# Mutating an Antibody Fv Against TusB

The starting design is an antibody Fv modelled against Protein TusB from Klebsiella pneumoniae, with loops from both VH and VL resting on the target.

Target sequence: MLHTLSVSPWHADIAAMLRVMDHGDDLLLLSDGVTAAIAGGRFLEILQSAPITLYVLQDDVDARGLAGQIADSVGRVSYTDFVRLTVKHAGQLAW

Starting design: VH: QITLKESGPTLVKPTQTLTLTCTFSGFSLDDYYGFDSWIRQPPGKALEWLASINPNGAKNYNPSLKSRLTVTKDTSKNQVVLTMTNMDPVDTATYYCARLGGPAFDYWGQGTLVTVSS VL: DIQMTQSPSSLSTSVGDRVTITCRASQDIVDSLAWYQQKPGKAPKLLIYDADSLHSGVASRFSGSGSGTDFTFTISSLQPEDVATYFCQQALRFPLTFGQGTKLEIK

All structures and binding outcomes described here are computed, not measured. Numbering is sequential along each chain and follows no antibody scheme. Binder residues carry the label VH or VL, and unlabelled residues belong to TusB.

The target loop around Pro51 lies against VH Phe35, VH Leu100 and VL Phe94, whose backbone also hydrogen bonds to that of Ser49. VH Asn56 bonds to the backbone of Leu54 in a neighbouring strand, and VH Tyr33 rests on Lys88. VL Asp28 forms a salt bridge with Arg19, while VL Asp31 and VL Asp50 sit near the similarly charged Asp22. Each variant is made from the best design so far, called the incumbent, and compared with it.

## 1. VH Pro103Tyr

What happens when VH Pro103Tyr puts an aromatic ring into CDR-H3?

Result: Predicted affinity is about the same, and the starting design remains the incumbent. Proline only grazes His23, whereas tyrosine packs against it and adds a backbone hydrogen bond. Losses elsewhere may offset this: VH Asn60 gives up its bond to the Gln48 backbone, and VL Val30 leaves Arg19.

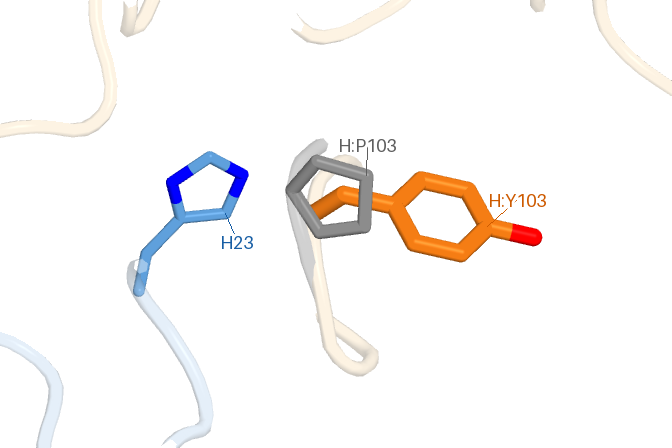
VH Pro103Tyr beside His23, with the old side chain in gray, the new one in orange and the target in blue. Throughout, dashed lines are the polar contacts of just the one model drawn; the text counts only contacts that most of the models share.

## 2. VL Ser32Ala

Does removing a hydroxyl from CDR-L1 with VL Ser32Ala matter?

Result: Predicted binding hardly changes, so the mutation is not kept. Alanine settles against His23, which serine only brushed. VL Leu92 also engages His23 and VL Arg93 bonds to Ser49, but VH Asn56 loses Gly75 and VH Asn60 loses Gln48. Contacts seem to be traded between the chains.

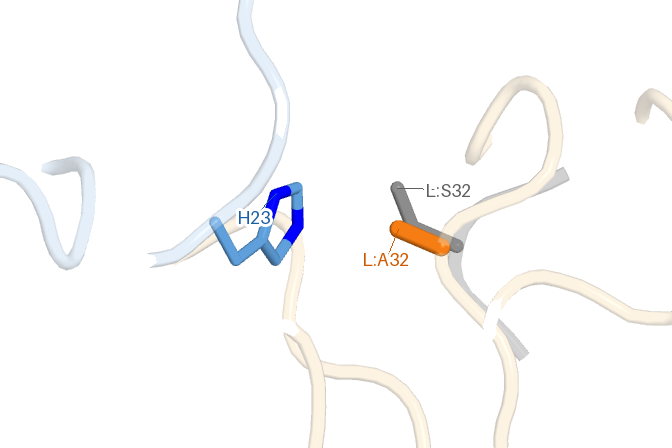
VL Ser32Ala next to target His23.

## 3. VH Tyr33Glu, VH Phe35Leu, VH Ala58His and VL Arg93Phe

How does the design respond to VH Tyr33Glu and VH Phe35Leu in CDR-H1, VH Ala58His in CDR-H2 and VL Arg93Phe in CDR-L3?

Result: Predicted affinity decreases sharply, and the incumbent stays. Previously VH Tyr33 lay on Lys88, VH Phe35 on Pro51 and Ile52, VH Ala58 on Ser73, and VL Arg93 on Leu18 and Ser49. The variant cannot be placed reliably. Losing aromatic packing may contribute, but no mutation can be singled out.

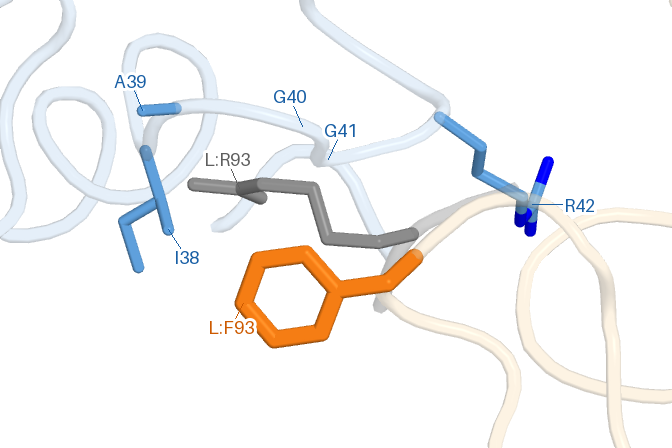
VL Arg93Phe, with the old binder laid onto the new pose, and target Ile38, Ala39, Gly40, Gly41 and Arg42.

## 4. VL Asp50Tyr

What follows when VL Asp50Tyr exchanges a CDR-L2 acid for a neutral ring?

Result: The mutation is predicted to weaken binding and is dropped. The aspartate sits near Asp22, so removing its charge might have relieved repulsion. Tyrosine may be too bulky here, but the variant's pose is too uncertain to show a cause.

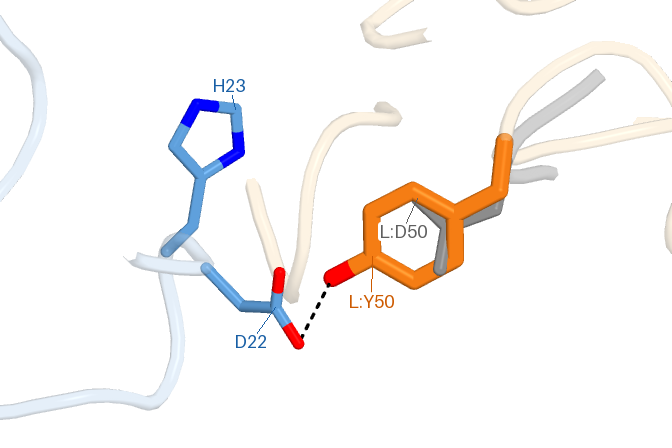
VL Asp50Tyr with target Asp22 and His23.

## 5. VL Ser32His

How does an imidazole fare in CDR-L1, through VL Ser32His?

Result: Predicted affinity increases, and this variant becomes the incumbent. Where serine scarcely reached His23, histidine hydrogen bonds to the backbones of Arg19 and Met21, and both bonds to and packs against Asp22. VH Tyr32 also gains packing on Lys88. Since alanine made little difference, the benefit plausibly comes from a larger polar ring reaching the place where the target helix gives way to a loop.

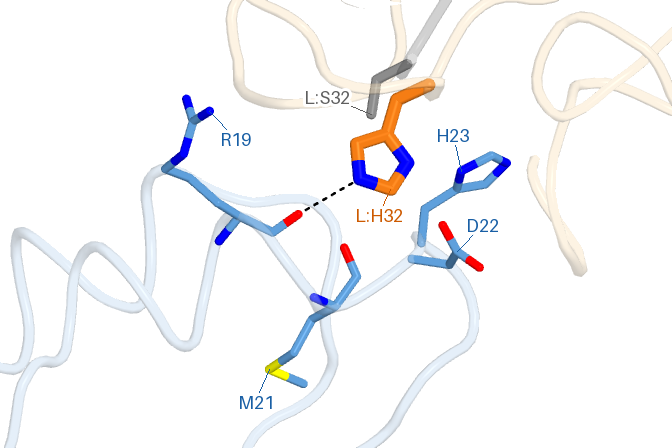
VL Ser32His among target Arg19, Met21, Asp22 and His23.

## 6. VH Pro103Leu

What does VH Pro103Leu do in CDR-H3?

Result: It probably brings a predicted loss, and proline stays. In this background either residue makes a backbone hydrogen bond to His23, so the leucine side chain adds nothing directly. VH Leu100 gains packing on Pro51 and VL Asp28 on Arg19, while VH Tyr32 loses it on Lys88. These shifts do not clearly explain the outcome.

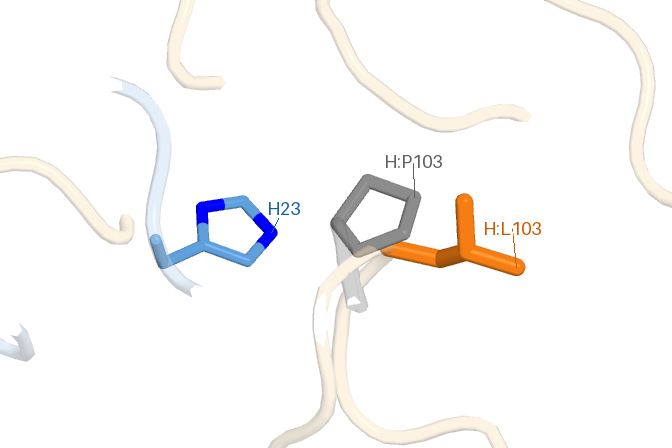
VH Pro103Leu beside target His23.

## 7. VH Ala104Gly

What is the effect of removing a CDR-H3 methyl group with VH Ala104Gly?

Result: This is predicted to strengthen binding, and it joins VL Ser32His in the incumbent. Glycine keeps alanine's backbone hydrogen bond to His23. VH Leu100 gains packing on Pro51, while VH Pro103 loses its backbone bond to His23. Glycine's wider range of backbone angles may let the loop settle better, though the contacts alone do not establish this.

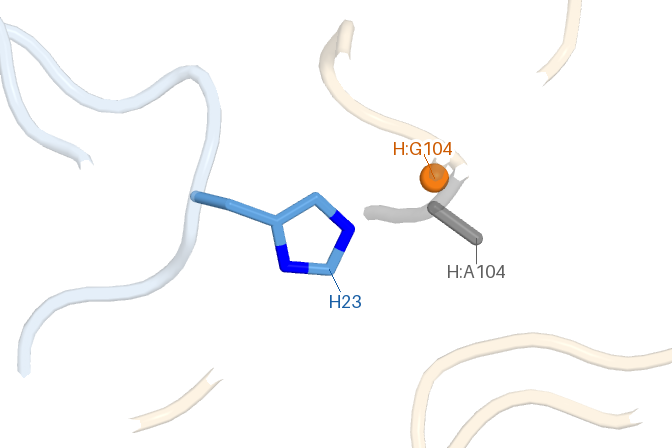
VH Ala104Gly with target His23.

## 8. VL Phe94Trp

Does enlarging a CDR-L3 ring with VL Phe94Trp make a difference?

Result: Predicted affinity holds level, and the incumbent is unchanged. Tryptophan preserves the backbone bond to Ser49 and the packing on Ala50 and Pro51. It adds packing on Ser49 and a hydrogen bond to the Ala50 backbone, which phenylalanine's ring cannot donate. VH Ala58 gains Ser73, but VH Leu100 loses Pro51, perhaps cancelling the benefit.

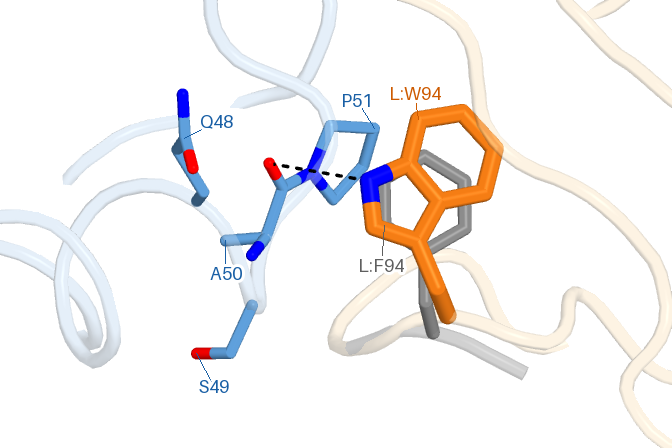
VL Phe94Trp alongside target Gln48, Ser49, Ala50 and Pro51.

## 9. VH Gly102Arg

What happens when VH Gly102Arg adds a positive charge to CDR-H3?

Result: There is no clear predicted gain or loss, so glycine stays. Arginine retains the backbone bond to His23, packs against Asp22 and forms salt bridges with Asp22 and Asp25. VH Tyr33 picks up Asp26 and Tyr55, while VH Asn56 leaves Gly75. The charges are complementary, but the cost of desolvating and ordering a long side chain may absorb the reward.

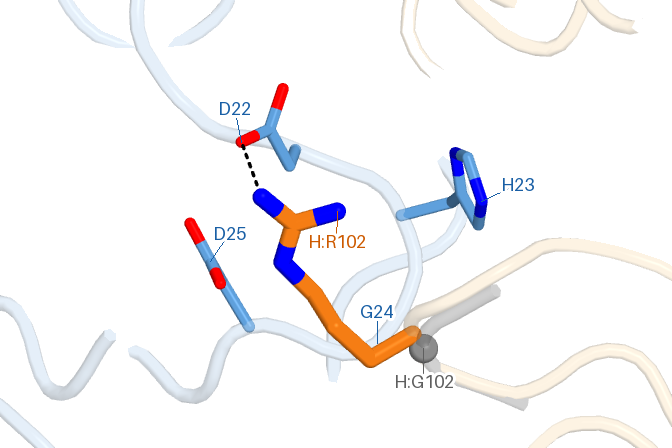
VH Gly102Arg with target Asp22, His23, Gly24 and Asp25.

## 10. VH Pro103Lys

How does a positive charge fare one position along, with VH Pro103Lys?

Result: Predicted binding is essentially unchanged, and the variant is set aside. Lysine, like proline, makes only glancing contact with His23, and it finds no acidic partner. VH Ala58 gains packing on Ser73 and VL Arg93 bonds to Ser49, but VH Gly102 loses its backbone bond to His23.

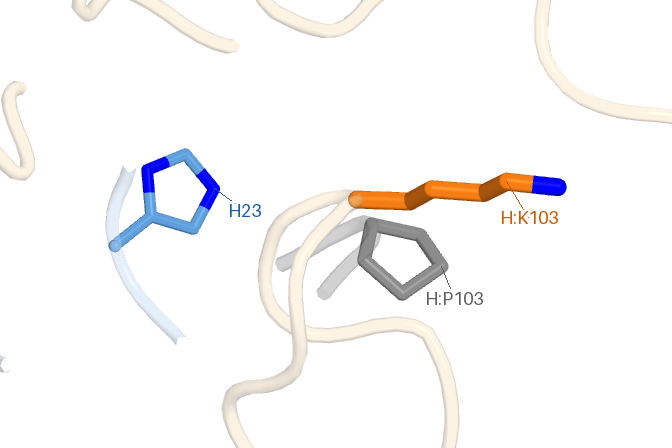
VH Pro103Lys near target His23.

## 11. VL Phe94Ile

What comes of VL Phe94Ile, which swaps one hydrophobic CDR-L3 side chain for another?

Result: The predicted loss is large, and phenylalanine is retained. Its ring covers Ala50 and Pro51 while its backbone bonds to Ser49, but with isoleucine no dependable pose emerges. Because tryptophan is tolerated, the position seems to need a flat aromatic face, a common partner for proline.

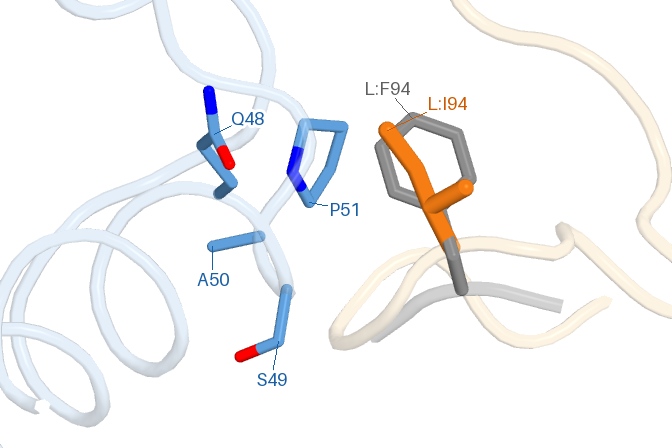
VL Phe94Ile with target Gln48, Ser49, Ala50 and Pro51.

## 12. VL Arg93Gln

Does neutralizing a CDR-L3 charge with VL Arg93Gln matter?

Result: Predicted affinity barely moves, and the incumbent stands. Arginine lies against Leu18, Ser49 and Ala50, whereas glutamine merely skims Ser49 and Pro51. VL Asp28 gains a backbone bond to Arg19 and VL Phe94 gains packing on Ser49, while VL His32 loses its bond to Arg19 and VH Asn56 leaves Gly75. The arginine's packing appears dispensable.

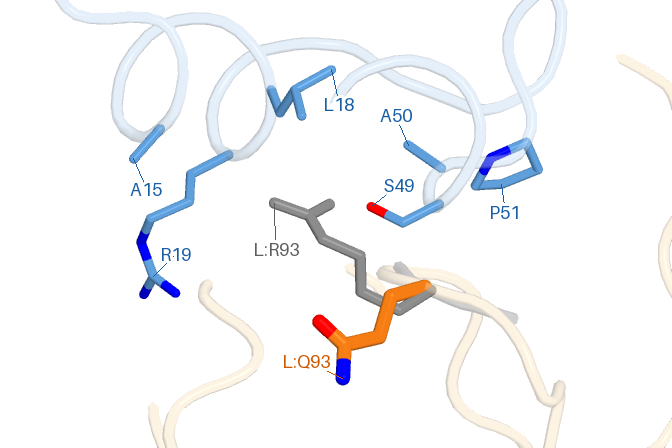
VL Arg93Gln with target Ala15, Leu18, Arg19, Ser49, Ala50 and Pro51.

## 13. VH Tyr32Trp, VH Asn56Tyr, VL Val30Gln and VL Phe94Asn

What is the joint effect of VH Tyr32Trp in CDR-H1, VH Asn56Tyr in CDR-H2, VL Val30Gln in CDR-L1 and VL Phe94Asn in CDR-L3?

Result: Together they are predicted to weaken binding greatly, and none is kept. In the incumbent, VH Tyr32 makes a backbone bond to Lys88, VH Asn56 bonds to Leu54 and touches Tyr55 and Gly75, VL Val30 meets Arg19, and VL Phe94 holds Ser49 through Pro51. The new placement is unreliable. Variant 11 makes the lost VL Phe94 ring a suspect, but its share is not isolated here.

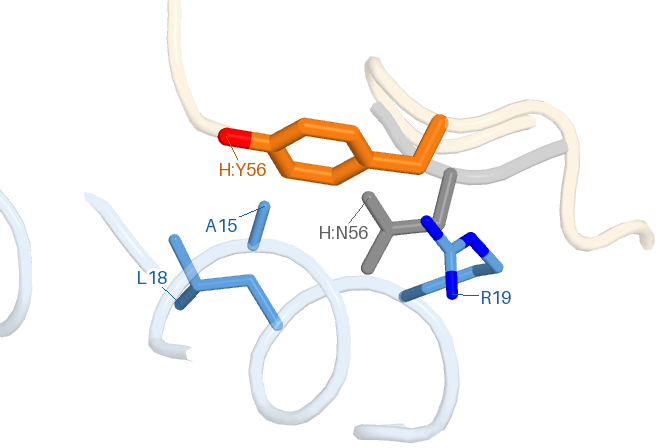
VH Asn56Tyr, with the old binder superimposed on the new pose, and target Ala15, Leu18 and Arg19.

## 14. VH Asn54Leu, VH Gly102Arg, VL Ala91Leu and VL Phe94Trp

What is the joint effect of VH Asn54Leu in CDR-H2, VH Gly102Arg in CDR-H3, and VL Ala91Leu and VL Phe94Trp in CDR-L3?

Result: Predicted affinity increases slightly, and all four enter the incumbent. VH Arg102 adds packing and a salt bridge with Asp22, and VL Trp94 adds packing on Ser49 and a bond to the Ala50 backbone. Like their predecessors, VL Leu91 rests on His23 and VH Leu54 hardly reaches Ile52 and Thr53.

Elsewhere, VH Phe35 gains Gly24, VH Asn56 trades Gly75 for Thr53 and Ser73, VH Leu100 leaves Pro51, and VL His32 loses its bond to Met21. The arginine and tryptophan were each neutral alone, so the credit goes to the combination.

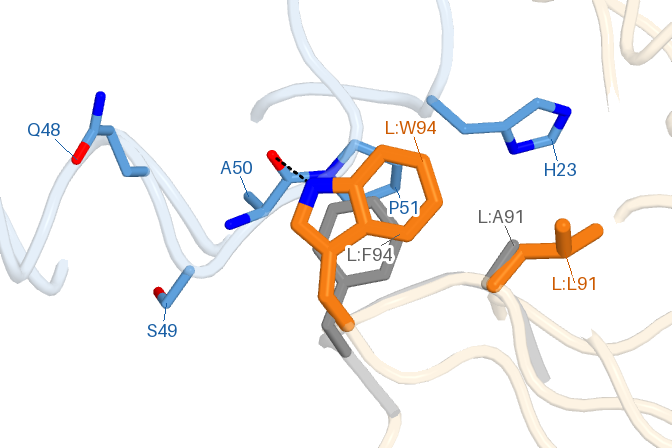
VL Phe94Trp and VL Ala91Leu with target His23, Gln48, Ser49, Ala50 and Pro51.

## 15. VL Arg93Ile

How does a branched hydrophobic side chain fare in CDR-L3 with VL Arg93Ile?

Result: Predicted binding stays much the same, and arginine remains. Isoleucine keeps the packing against Ser49 but cannot make arginine's hydrogen bond to it. Together with the glutamine variant, this suggests that neither the charge nor that bond contributes much.

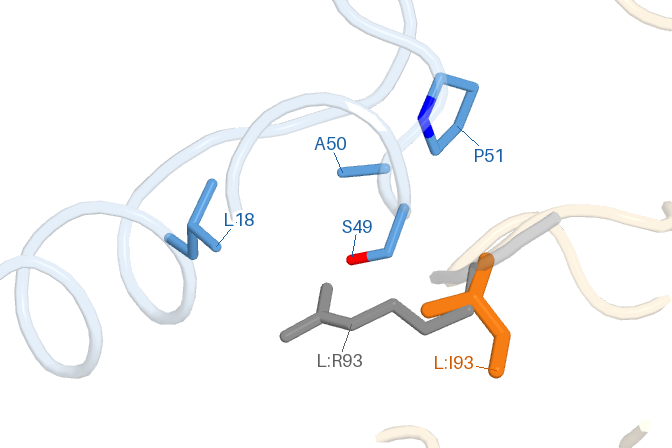
VL Arg93Ile with target Leu18, Ser49, Ala50 and Pro51.

## 16. VL His32Asn

What happens when VL His32Asn puts a smaller polar residue into CDR-L1?

Result: Predicted affinity decreases steeply, so histidine stays. In this incumbent its ring packs against Asp22, and the asparagine variant has no trustworthy pose. An amide may lack the ring's reach and surface. However, serine and alanine both allowed a pose in the starting background, so the lost contact does not fully explain so large a drop.

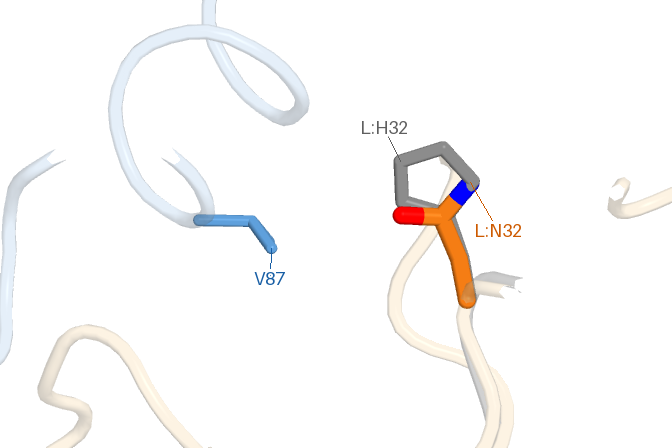
VL His32Asn, with the old binder overlaid on the new pose, and target Val87.

## 17. VH Leu54Asn

What does restoring the original CDR-H2 residue with VH Leu54Asn do?

Result: Predicted affinity is about equal, and the incumbent keeps leucine. Asparagine bonds to the backbone of Ile52, a residue that leucine only grazes. Packing returns between VL Val30 and Arg19 and between VL Arg93 and Leu18, and VL His32 bonds to Met21 again. The leucine therefore seems to contribute little to variant 14.

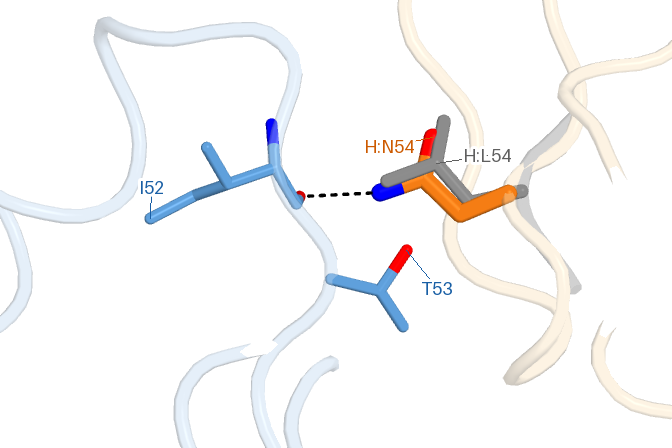
VH Leu54Asn beside target Ile52 and Thr53.

## 18. VH Arg102Gln, VH Gly104Ala, VL Asp31Ser and VL Trp94Phe

How does the design respond to VH Arg102Gln and VH Gly104Ala in CDR-H3, VL Asp31Ser in CDR-L1 and VL Trp94Phe in CDR-L3?

Result: A large predicted loss leaves the incumbent in place. The mutations remove the charge that paired with Asp22, the glycine adopted in variant 7, and the indole that bonded to Ala50. Any relief from removing the acid near Asp22 is apparently outweighed. The pose is uncertain, and the individual effects cannot be separated.

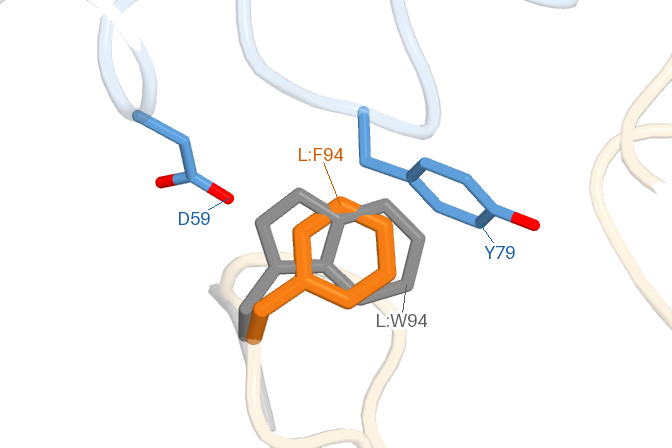
VL Trp94Phe, with the old binder laid onto the new pose, and target Asp59 and Tyr79.

## The resulting design

The best design overall is variant 14. It carries VH Asn54Leu, VH Gly102Arg, VH Ala104Gly, VL Ser32His, VL Ala91Leu and VL Phe94Trp. Its predicted binding is far stronger than that of the starting design, and its interface is modelled with moderate confidence.

Final design: VH: QITLKESGPTLVKPTQTLTLTCTFSGFSLDDYYGFDSWIRQPPGKALEWLASILPNGAKNYNPSLKSRLTVTKDTSKNQVVLTMTNMDPVDTATYYCARLGRPGFDYWGQGTLVTVSS VL: DIQMTQSPSSLSTSVGDRVTITCRASQDIVDHLAWYQQKPGKAPKLLIYDADSLHSGVASRFSGSGSGTDFTFTISSLQPEDVATYFCQQLLRWPLTFGQGTKLEIK

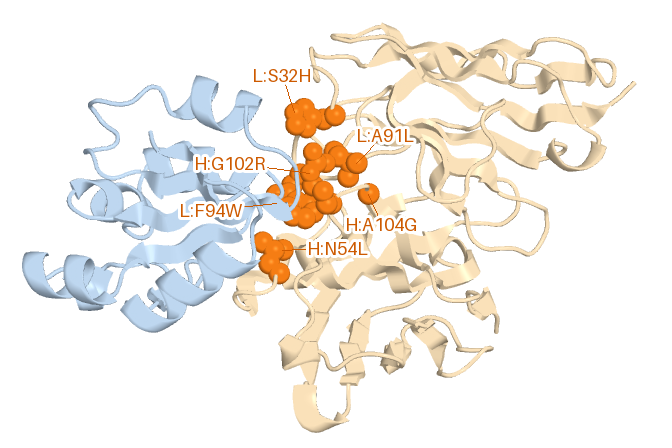
The whole final complex, with TusB in pale blue, the binder in pale orange and side chains that differ from the start as orange spheres.

## What TusB wants from a binder

The predictions favor a binder that grips the target loops at Met21 to His23 and at Ala50 to Ile52. At the first, they favor histidine at VL 32 against Asp22, and glycine at VH 104 in a CDR-H3 whose backbone bonds to His23. Arginine at VH 102 complements Asp22, though it brings no predicted gain alone.

At the second loop, they favor an aromatic ring at VL 94, either phenylalanine or tryptophan, over Ala50 and Pro51. VH Phe35 shares that surface, VH Asn56 bonds to the adjoining strand, VH Tyr33 rests on Lys88 and VL Asp28 pairs with Arg19. These look worth preserving, although none is tested by itself.

VL 93 and VH 54 tolerate the substitutions tried, and nothing tried at VH 103 improves on proline. The predictions argue against isoleucine at VL 94, asparagine at VL 32, tyrosine at VL 50 and probably leucine at VH 103. They also discourage stripping several established contacts at once, and they show that extra contacts do not always raise predicted affinity.